A binder for the DUF2642 domain-containing protein from Lacticaseibacillus has a chemically mixed site to deal with. Lysine, arginine and acidic side chains lie among small residues, on a surface made of strands and loops. Covering such a surface means stripping water from charges and backbone groups, a cost that has to be repaid through ion pairs, hydrogen bonds or close packing.

Target sequence: MLMAQRTTEIISILEDALLTKRPVQIHTIDKRKLHGVIDAITPGQVKPYADRSTVTITTAKGETRVQEYAIAKIAWA

The starting design is an antibody Fv: VH: DVQLQQSGAELVRPGASVKLSCKASGYSLTKIALHWVKQTPVHGLEWIGAIVPLIDFDAYSQKFKGKATKTADKSSSTAYMELRSLTSEDSAVYYCTINSLDNEDLYYWGQGTLVTVSS VL: DIVMTQSPKSMSMSVGERVTLSCKASENVEDDLSWYQQKPEQSPKLLIYGASTRYTGVPDRFTGSGSATDFTLTLSSVQAEDLADYYCGQDYDDPYTFGAGTKLELK

Structure prediction before any mutation:
Amino acid sequence: MLMAQRTTEIISILEDALLTKRPVQIHTIDKRKLHGVIDAITPGQVKPYADRSTVTITTAKGETRVQEYAIAKIAWA
Amino acid sequence: DVQLQQSGAELVRPGASVKLSCKASGYSLTKIALHWVKQTPVHGLEWIGAIVPLIDFDAYSQKFKGKATKTADKSSSTAYMELRSLTSEDSAVYYCTINSLDNEDLYYWGQGTLVTVSS
Amino acid sequence: DIVMTQSPKSMSMSVGERVTLSCKASENVEDDLSWYQQKPEQSPKLLIYGASTRYTGVPDRFTGSGSATDFTLTLSSVQAEDLADYYCGQDYDDPYTFGAGTKLELK
Repeated sequence: MLMAQRTTEIISILEDALLTKRPVQIHTIDKRKLHGVIDAITPGQVKPYADRSTVTITTAKGETRVQEYAIAKIAWA
Repeated sequence: DVQLQQSGAELVRPGASVKLSCKASGYSLTKIALHWVKQTPVHGLEWIGAIVPLIDFDAYSQKFKGKATKTADKSSSTAYMELRSLTSEDSAVYYCTINSLDNEDLYYWGQGTLVTVSS
Repeated sequence: DIVMTQSPKSMSMSVGERVTLSCKASENVEDDLSWYQQKPEQSPKLLIYGASTRYTGVPDRFTGSGSATDFTLTLSSVQAEDLADYYCGQDYDDPYTFGAGTKLELK
């Protein structure tokens, strides 16, 4: 891999994936791999946590959640 | 009361294709993920892939891409898996299995379909 | 692929004995680990999911424990109907993978 994925690209793909419901592959900073469809991106509810969005993903094993900041890479699947 | 009814045993020739079915009665395909699993004495249980009809999502083990094609018919609550270009390596028992997408604790296995590829 | 390693390969026990089966993952799978029972000529049945949650209808003599890479299925008192193969499987990462199984035999 020539470069690490930029945060702005990750956010852009997350938003497009939510809108289009196209499947994605997500790699987290702790090396977890998630393959599924983005159901929701939920912002933090209170300061100072308002910039901590939670991404809800439906996978073949069911619904799971990952913090947006914990996403190291996202690609179309 | 949920049941998974799989199609009957198949005896087929090398090079042919076979289409297996798995009917989910008593439950909507929109609430589940449906998986296909291969079992042989040599390799044990192998996950082939899954389909989630509600969100039009499907996944494959890389080993089975090109070998297996999964589809679902929501109106009949039936999932299908077609195996192509059969060889003796494809002789196995094939299971469908489901899990709920929500917190319903719904997990079932079909009875299995024996596929025998004879030369 | 995450490799699931089960031990022992087989064991013989008397009714009433305590049995411990091991399942080790080659990578951290958190608690995304299930245990299955397969009797001769039958399909697998789910016993435990989430490493330690007993599926509906499973007797309480079956206990799952462990996390990350080391998992254990314990039968507190083996019964005659427990004669079967036991498999672990992970659904943490694609492809989902299973152990080779432990065969439980009664004397």

Every structure and binding outcome described here is a computed prediction, with no measurement behind it. Residues prefixed H: and L: belong to the binder's heavy and light chains, and unprefixed residues belong to the target. Numbering is sequential along each chain and follows no antibody scheme. Each variant makes one replacement in the incumbent, the best design up to that point, and is compared with it.

The first variant, L:D94Q, exchanges an aspartate in CDR-L3 for a longer, neutral glutamine. The starting design has no reliable placement on the target, so no partners can be assigned to L:Asp94. The L:D94Q form of the binder is predicted to grip the target less tightly. Its placement is also uncertain, which leaves no structural explanation, and the aspartate stays.

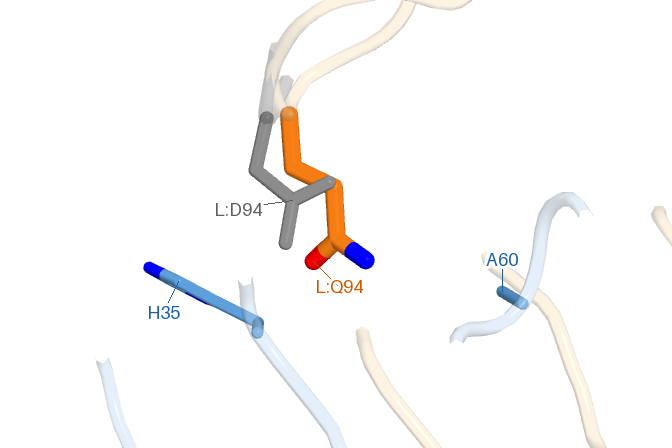
L:D94Q with target His35 and Ala60; in the close-ups the old side chain is gray, the new one orange and the target's residues blue. Throughout, dashed lines are the polar contacts of just the one model drawn; the discussion ignores those that don't recur across predictions.

L:Y96D, in the same loop, puts a short carboxylate in place of an aromatic ring whose contacts are likewise unknown. Incorporating L:Y96D is expected to reduce affinity. The model again fails to settle on a binding mode, so the loss of the ring cannot be separated from the arrival of the charge. The starting design remains the incumbent.

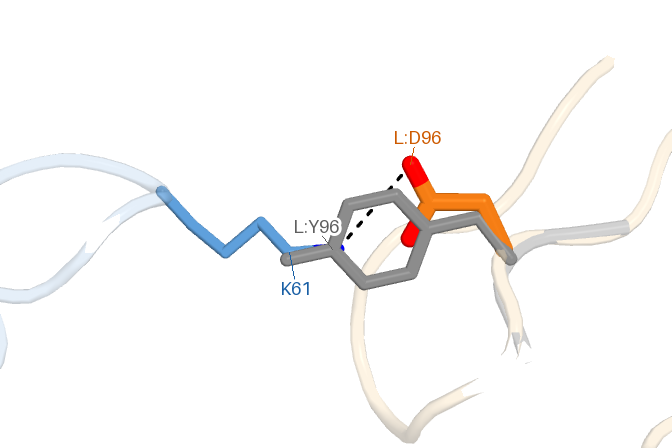
L:Y96D with target Lys61, the old binder superimposed on the new pose.

H:L101Q turns a CDR-H3 leucine, which has no dependable contacts at this stage, into a polar residue of similar size. After H:L101Q, the binder shows a predicted loss in affinity relative to the incumbent. This complex is too uncertain to interpret, and the leucine is kept.

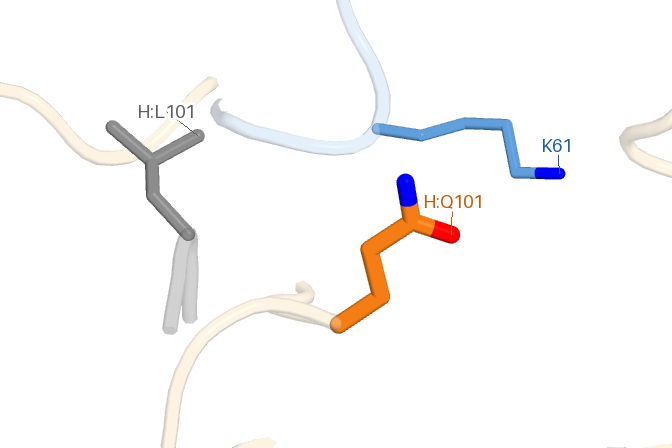
H:L101Q with target Lys61, the old binder superimposed on the new pose.

H:N99I makes the opposite kind of change in CDR-H3, from a polar amide to a branched hydrocarbon. The partners of H:Asn99 cannot be read from the starting model. Introducing H:N99I is computed to lower binding to the target. Isoleucine has no side-chain hydrogen bonding to offer, but without a trustworthy pose there is no telling whether that is the cause. The asparagine stays.

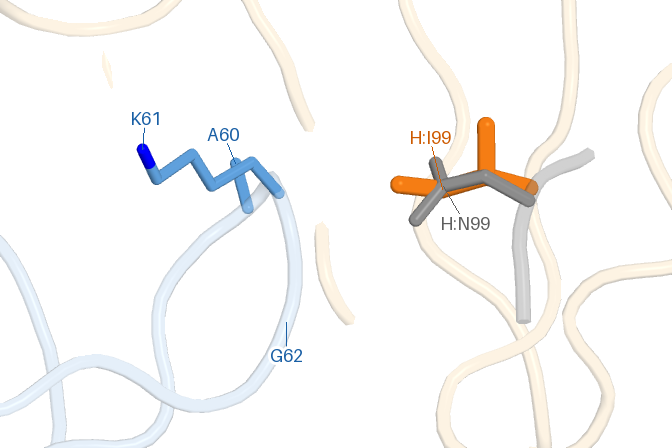
H:N99I with target Ala60, Lys61 and Gly62.

H:V52F enlarges a CDR-H2 valine, also without assignable contacts, to a phenylalanine. Our model suggests that H:V52F hinders recognition of the target. The binding geometry remains unresolved and gives no reason for the result, and the incumbent is unchanged.

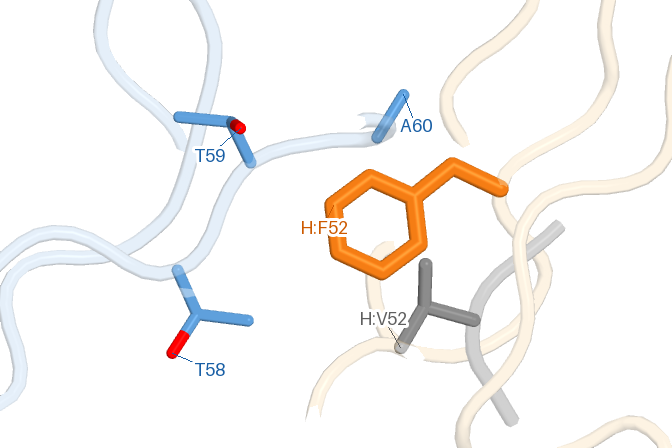
H:V52F with target Thr58, Thr59 and Ala60.

H:D102K reverses a charge in CDR-H3, where the original aspartate has no established partner. The H:D102K form is predicted to grip the target more tightly. The binder now takes up a credible pose, in which H:Lys102 forms a salt bridge with Glu63. A likely reading is that an aspartate here would be repelled by that glutamate, whereas lysine has both the charge and the reach to pair with it. This variant becomes the incumbent.

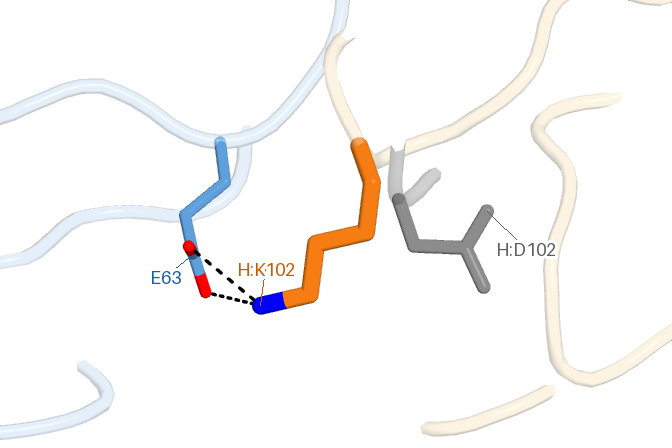
H:D102K with target Glu63.

H:I55V shortens a CDR-H2 side chain by one carbon. In the incumbent, H:Ile55 rests against Val37 and Thr58 on the target's strands. Incorporating H:I55V is expected to boost affinity substantially. The valine touches the same residues, so the contacts alone do not account for so large a gain. Possibly the smaller side chain lets the loop sit more comfortably while preserving the nonpolar contact. H:I55V is carried forward together with H:D102K.

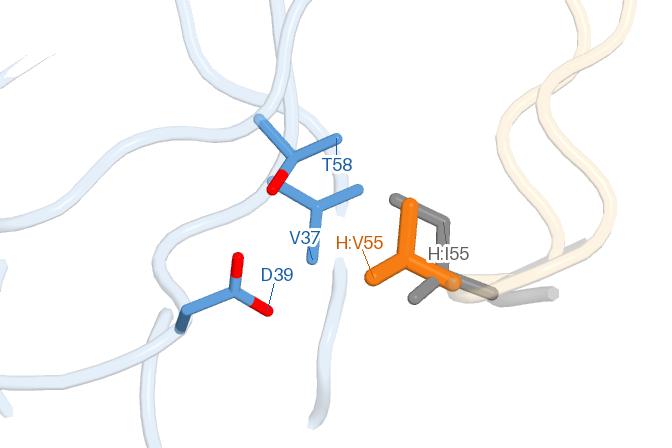
H:I55V with target Val37, Asp39 and Thr58.

H:V55T keeps the shape of that valine, which lies against Val37 and Thr58, but swaps a methyl group for a hydroxyl. After H:V55T, the binder shows a computed loss in affinity relative to the incumbent. The threonine still meets Val37 but no longer packs against Thr58, and it gains no hydrogen bond to the target in return. Taken with the isoleucine result, this suggests that the spot suits a side chain that is both compact and nonpolar. Valine is retained.

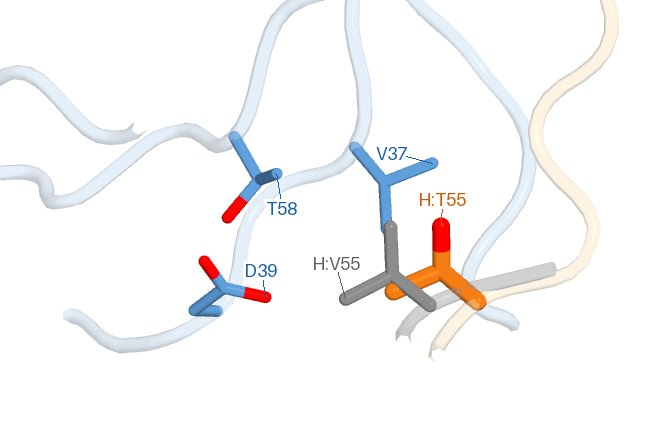
H:V55T with target Val37, Asp39 and Thr58.

H:S100R places a long, positively charged side chain in CDR-H3, where H:Ser100 only grazes Lys61 and Gly62. Introducing H:S100R is predicted to leave binding to the target essentially intact. The arginine finds no consistent partner on the target. The serine probably contributes little, and the larger residue seems to be accommodated outside the interface. With nothing gained, the incumbent keeps its serine.

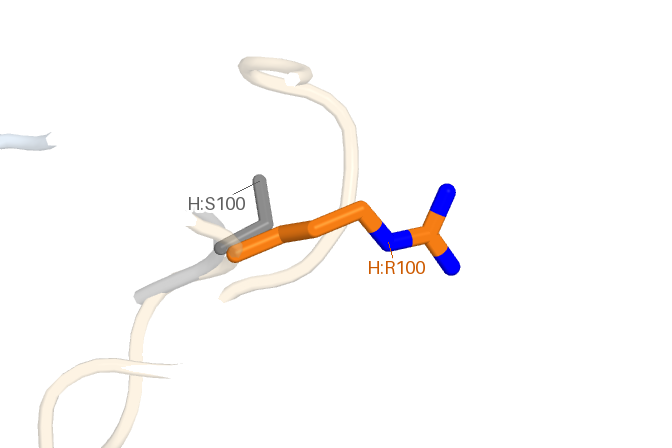
H:S100R, with no target residue near enough to be drawn.

H:N99Y puts an aromatic ring next door. In the incumbent's pose, H:Asn99 hydrogen bonds to the backbone of Ala60 and Lys61, in the target loop that runs from Thr59 to Gly62. Our model suggests that H:N99Y severely hinders recognition of the target. The tyrosine leans on Lys61 but does not reproduce the backbone bonds. The effects also spread: H:Leu101 loses its packing against Thr58, and L:Tyr92 shifts from Lys33 to Arg32. The ring appears to remove a precise polar anchor and to displace the surrounding interface, so the variant is dropped.

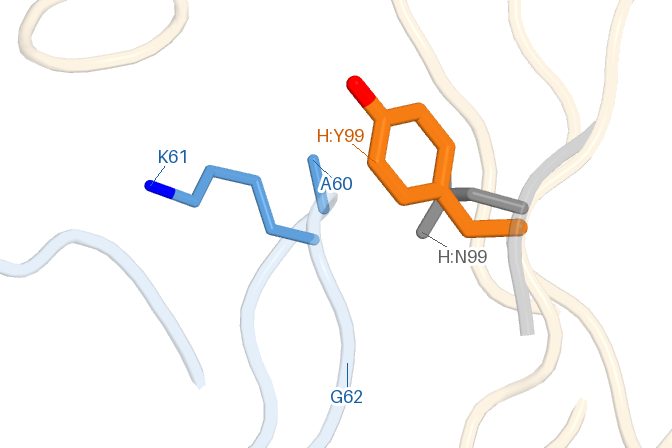
H:N99Y with target Ala60, Lys61 and Gly62.

H:S100K tries another cation in place of the serine that brushes Lys61 and Gly62. The H:S100K form is predicted to grip the target about as tightly as the incumbent. The lysine makes the same marginal contact as the serine. Together with the arginine variant, this implies that added positive charge does little where it has no acidic partner, in contrast to H:Lys102. The serine stays.

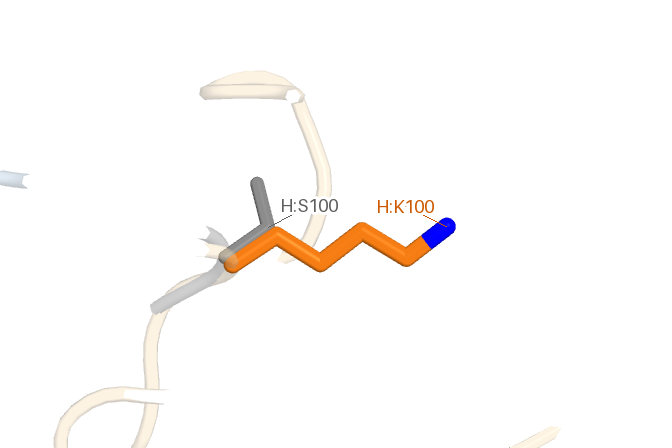
H:S100K, with no target residue near enough to be drawn.

H:N99W brings the largest side chain to the position where asparagine bonds to the backbone of Ala60 and Lys61. Incorporating H:N99W is expected to reduce affinity sharply. The tryptophan makes only glancing contact with Ala60, while H:Leu101 comes away from Thr58 and H:Lys102 loses its packing against Glu63. Isoleucine, tyrosine and tryptophan all score below asparagine in their respective comparisons, and all lack its small amide. That group's fit to the target backbone is probably what matters, with aromatic bulk adding further disruption. The incumbent stands.

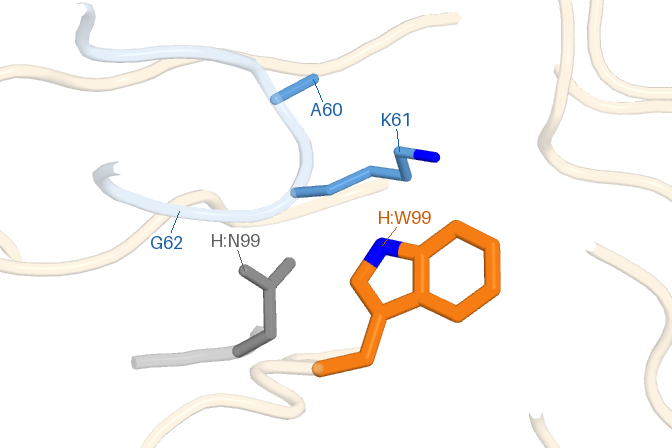
H:N99W with target Ala60, Lys61 and Gly62.

H:A33T adds a hydroxyl and a methyl group to a CDR-H1 alanine that sits against Ala60. After H:A33T, the binder shows a large predicted loss in affinity relative to the incumbent. The threonine keeps the contact with Ala60 and even hydrogen bonds to its backbone. However, H:His35 loses its own bond to that backbone, H:Leu101 parts from Thr58, and L:Tyr92 parts from Lys33. The space around Ala60 seems too tight for a branched residue, so the new bond comes at the expense of the wider fit. Alanine is kept.

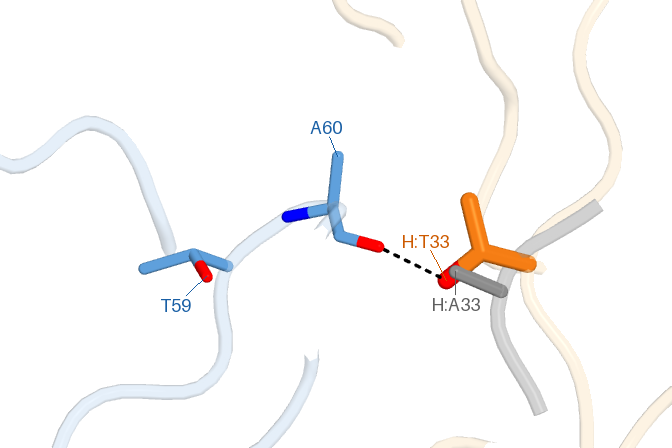
H:A33T with target Thr59 and Ala60.

L:Y96I substitutes a smaller aliphatic side chain for the CDR-L3 tyrosine, which in the incumbent lies against Lys61. Introducing L:Y96I is computed to lower binding to the target greatly. The isoleucine has no stable contact with the target. The salt bridge from L:Asp91 to Lys61 disappears, as does the packing of H:Lys102 on Glu63 and of L:Tyr92 on Lys33, and a new salt bridge from L:Glu30 to Arg32 does not compensate. The ring plausibly holds Lys61 in position for its acidic partners, a role that neither isoleucine nor the earlier aspartate would fill. The tyrosine stays.

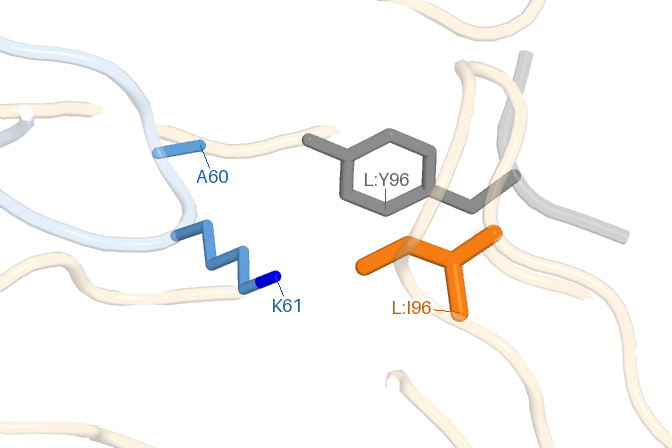
L:Y96I with target Ala60 and Lys61.

L:E30L exchanges a CDR-L1 glutamate, which makes only slight contact with Lys31, for a leucine. Our model suggests that L:E30L enhances recognition of the target. The leucine packs against both Lys31 and Arg32. An acid might look like the natural match for these residues, but the glutamate forms no salt bridge with them in the incumbent. Lysine and arginine also have long hydrocarbon stems, which probably give the leucine a useful surface to cover. This variant becomes the incumbent.

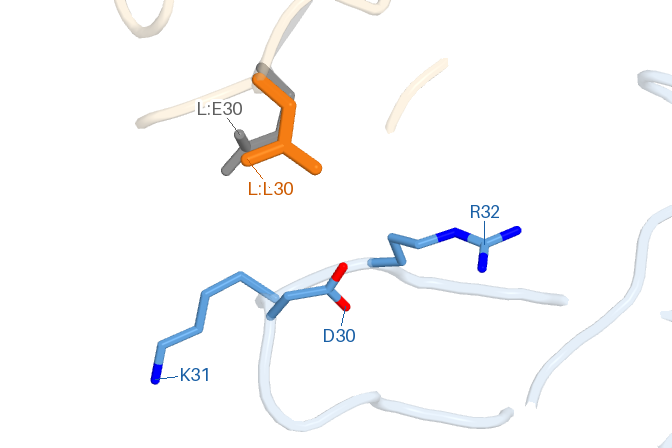
L:E30L with target Asp30, Lys31 and Arg32.

The best design overall therefore combines H:D102K, H:I55V and L:E30L. It has a confidently modelled interface and is predicted to bind far better than the starting design.

Final sequence: VH: DVQLQQSGAELVRPGASVKLSCKASGYSLTKIALHWVKQTPVHGLEWIGAIVPLVDFDAYSQKFKGKATKTADKSSSTAYMELRSLTSEDSAVYYCTINSLKNEDLYYWGQGTLVTVSS VL: DIVMTQSPKSMSMSVGERVTLSCKASENVLDDLSWYQQKPEQSPKLLIYGASTRYTGVPDRFTGSGSATDFTLTLSSVQAEDLADYYCGQDYDDPYTFGAGTKLELK

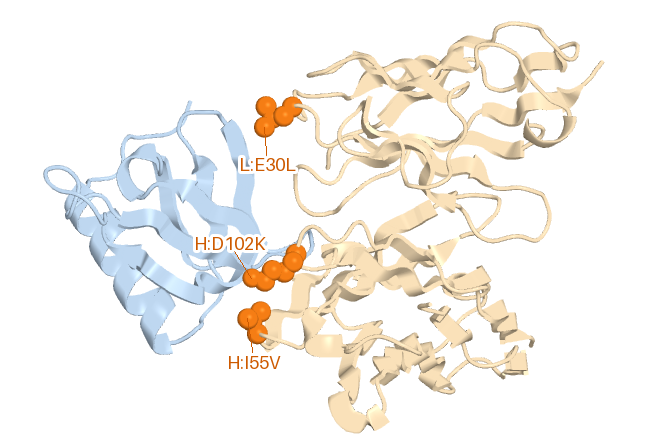
The whole final complex, with the target in pale blue, the binder in pale orange and the side chains that differ from the start as orange spheres.

The predictions favor a binder that fits closely around the target loop bearing Ala60 and Lys61. Ala60 suits a very small neighbor at H:Ala33, while H:Asn99 and H:His35 supply hydrogen bonds to the loop's backbone. Lys61 is held by an aromatic ring at L:Tyr96 and by carboxylates at L:Asp32 and L:Asp91. Beside the loop, Glu63 favors a positive partner at H:Lys102 and makes a backbone hydrogen bond with H:Leu101, whose side chain covers Thr58 and Gly62.

On the strands, the predictions favor compact nonpolar side chains: H:Val55 against Val37 and Thr58, and L:Leu30 against Lys31 and Arg32. The modelled interface also includes contacts whose individual worth is untested in this pose. H:Phe57 spans Pro23 and His35 through Val37, L:Tyr92 bonds to the backbone of Lys31 and lies against Lys33, L:Asp93 pairs with Lys33, and L:Asp94 hydrogen bonds to His35.

The changes to avoid, by these predictions, are extra bulk at H:Ala33, loss of the amide at H:Asn99, loss of the ring at L:Tyr96, a larger or more polar residue at H:Val55, and an acid facing Glu63. Positive charge at H:Ser100 is tolerated but brings no expected benefit.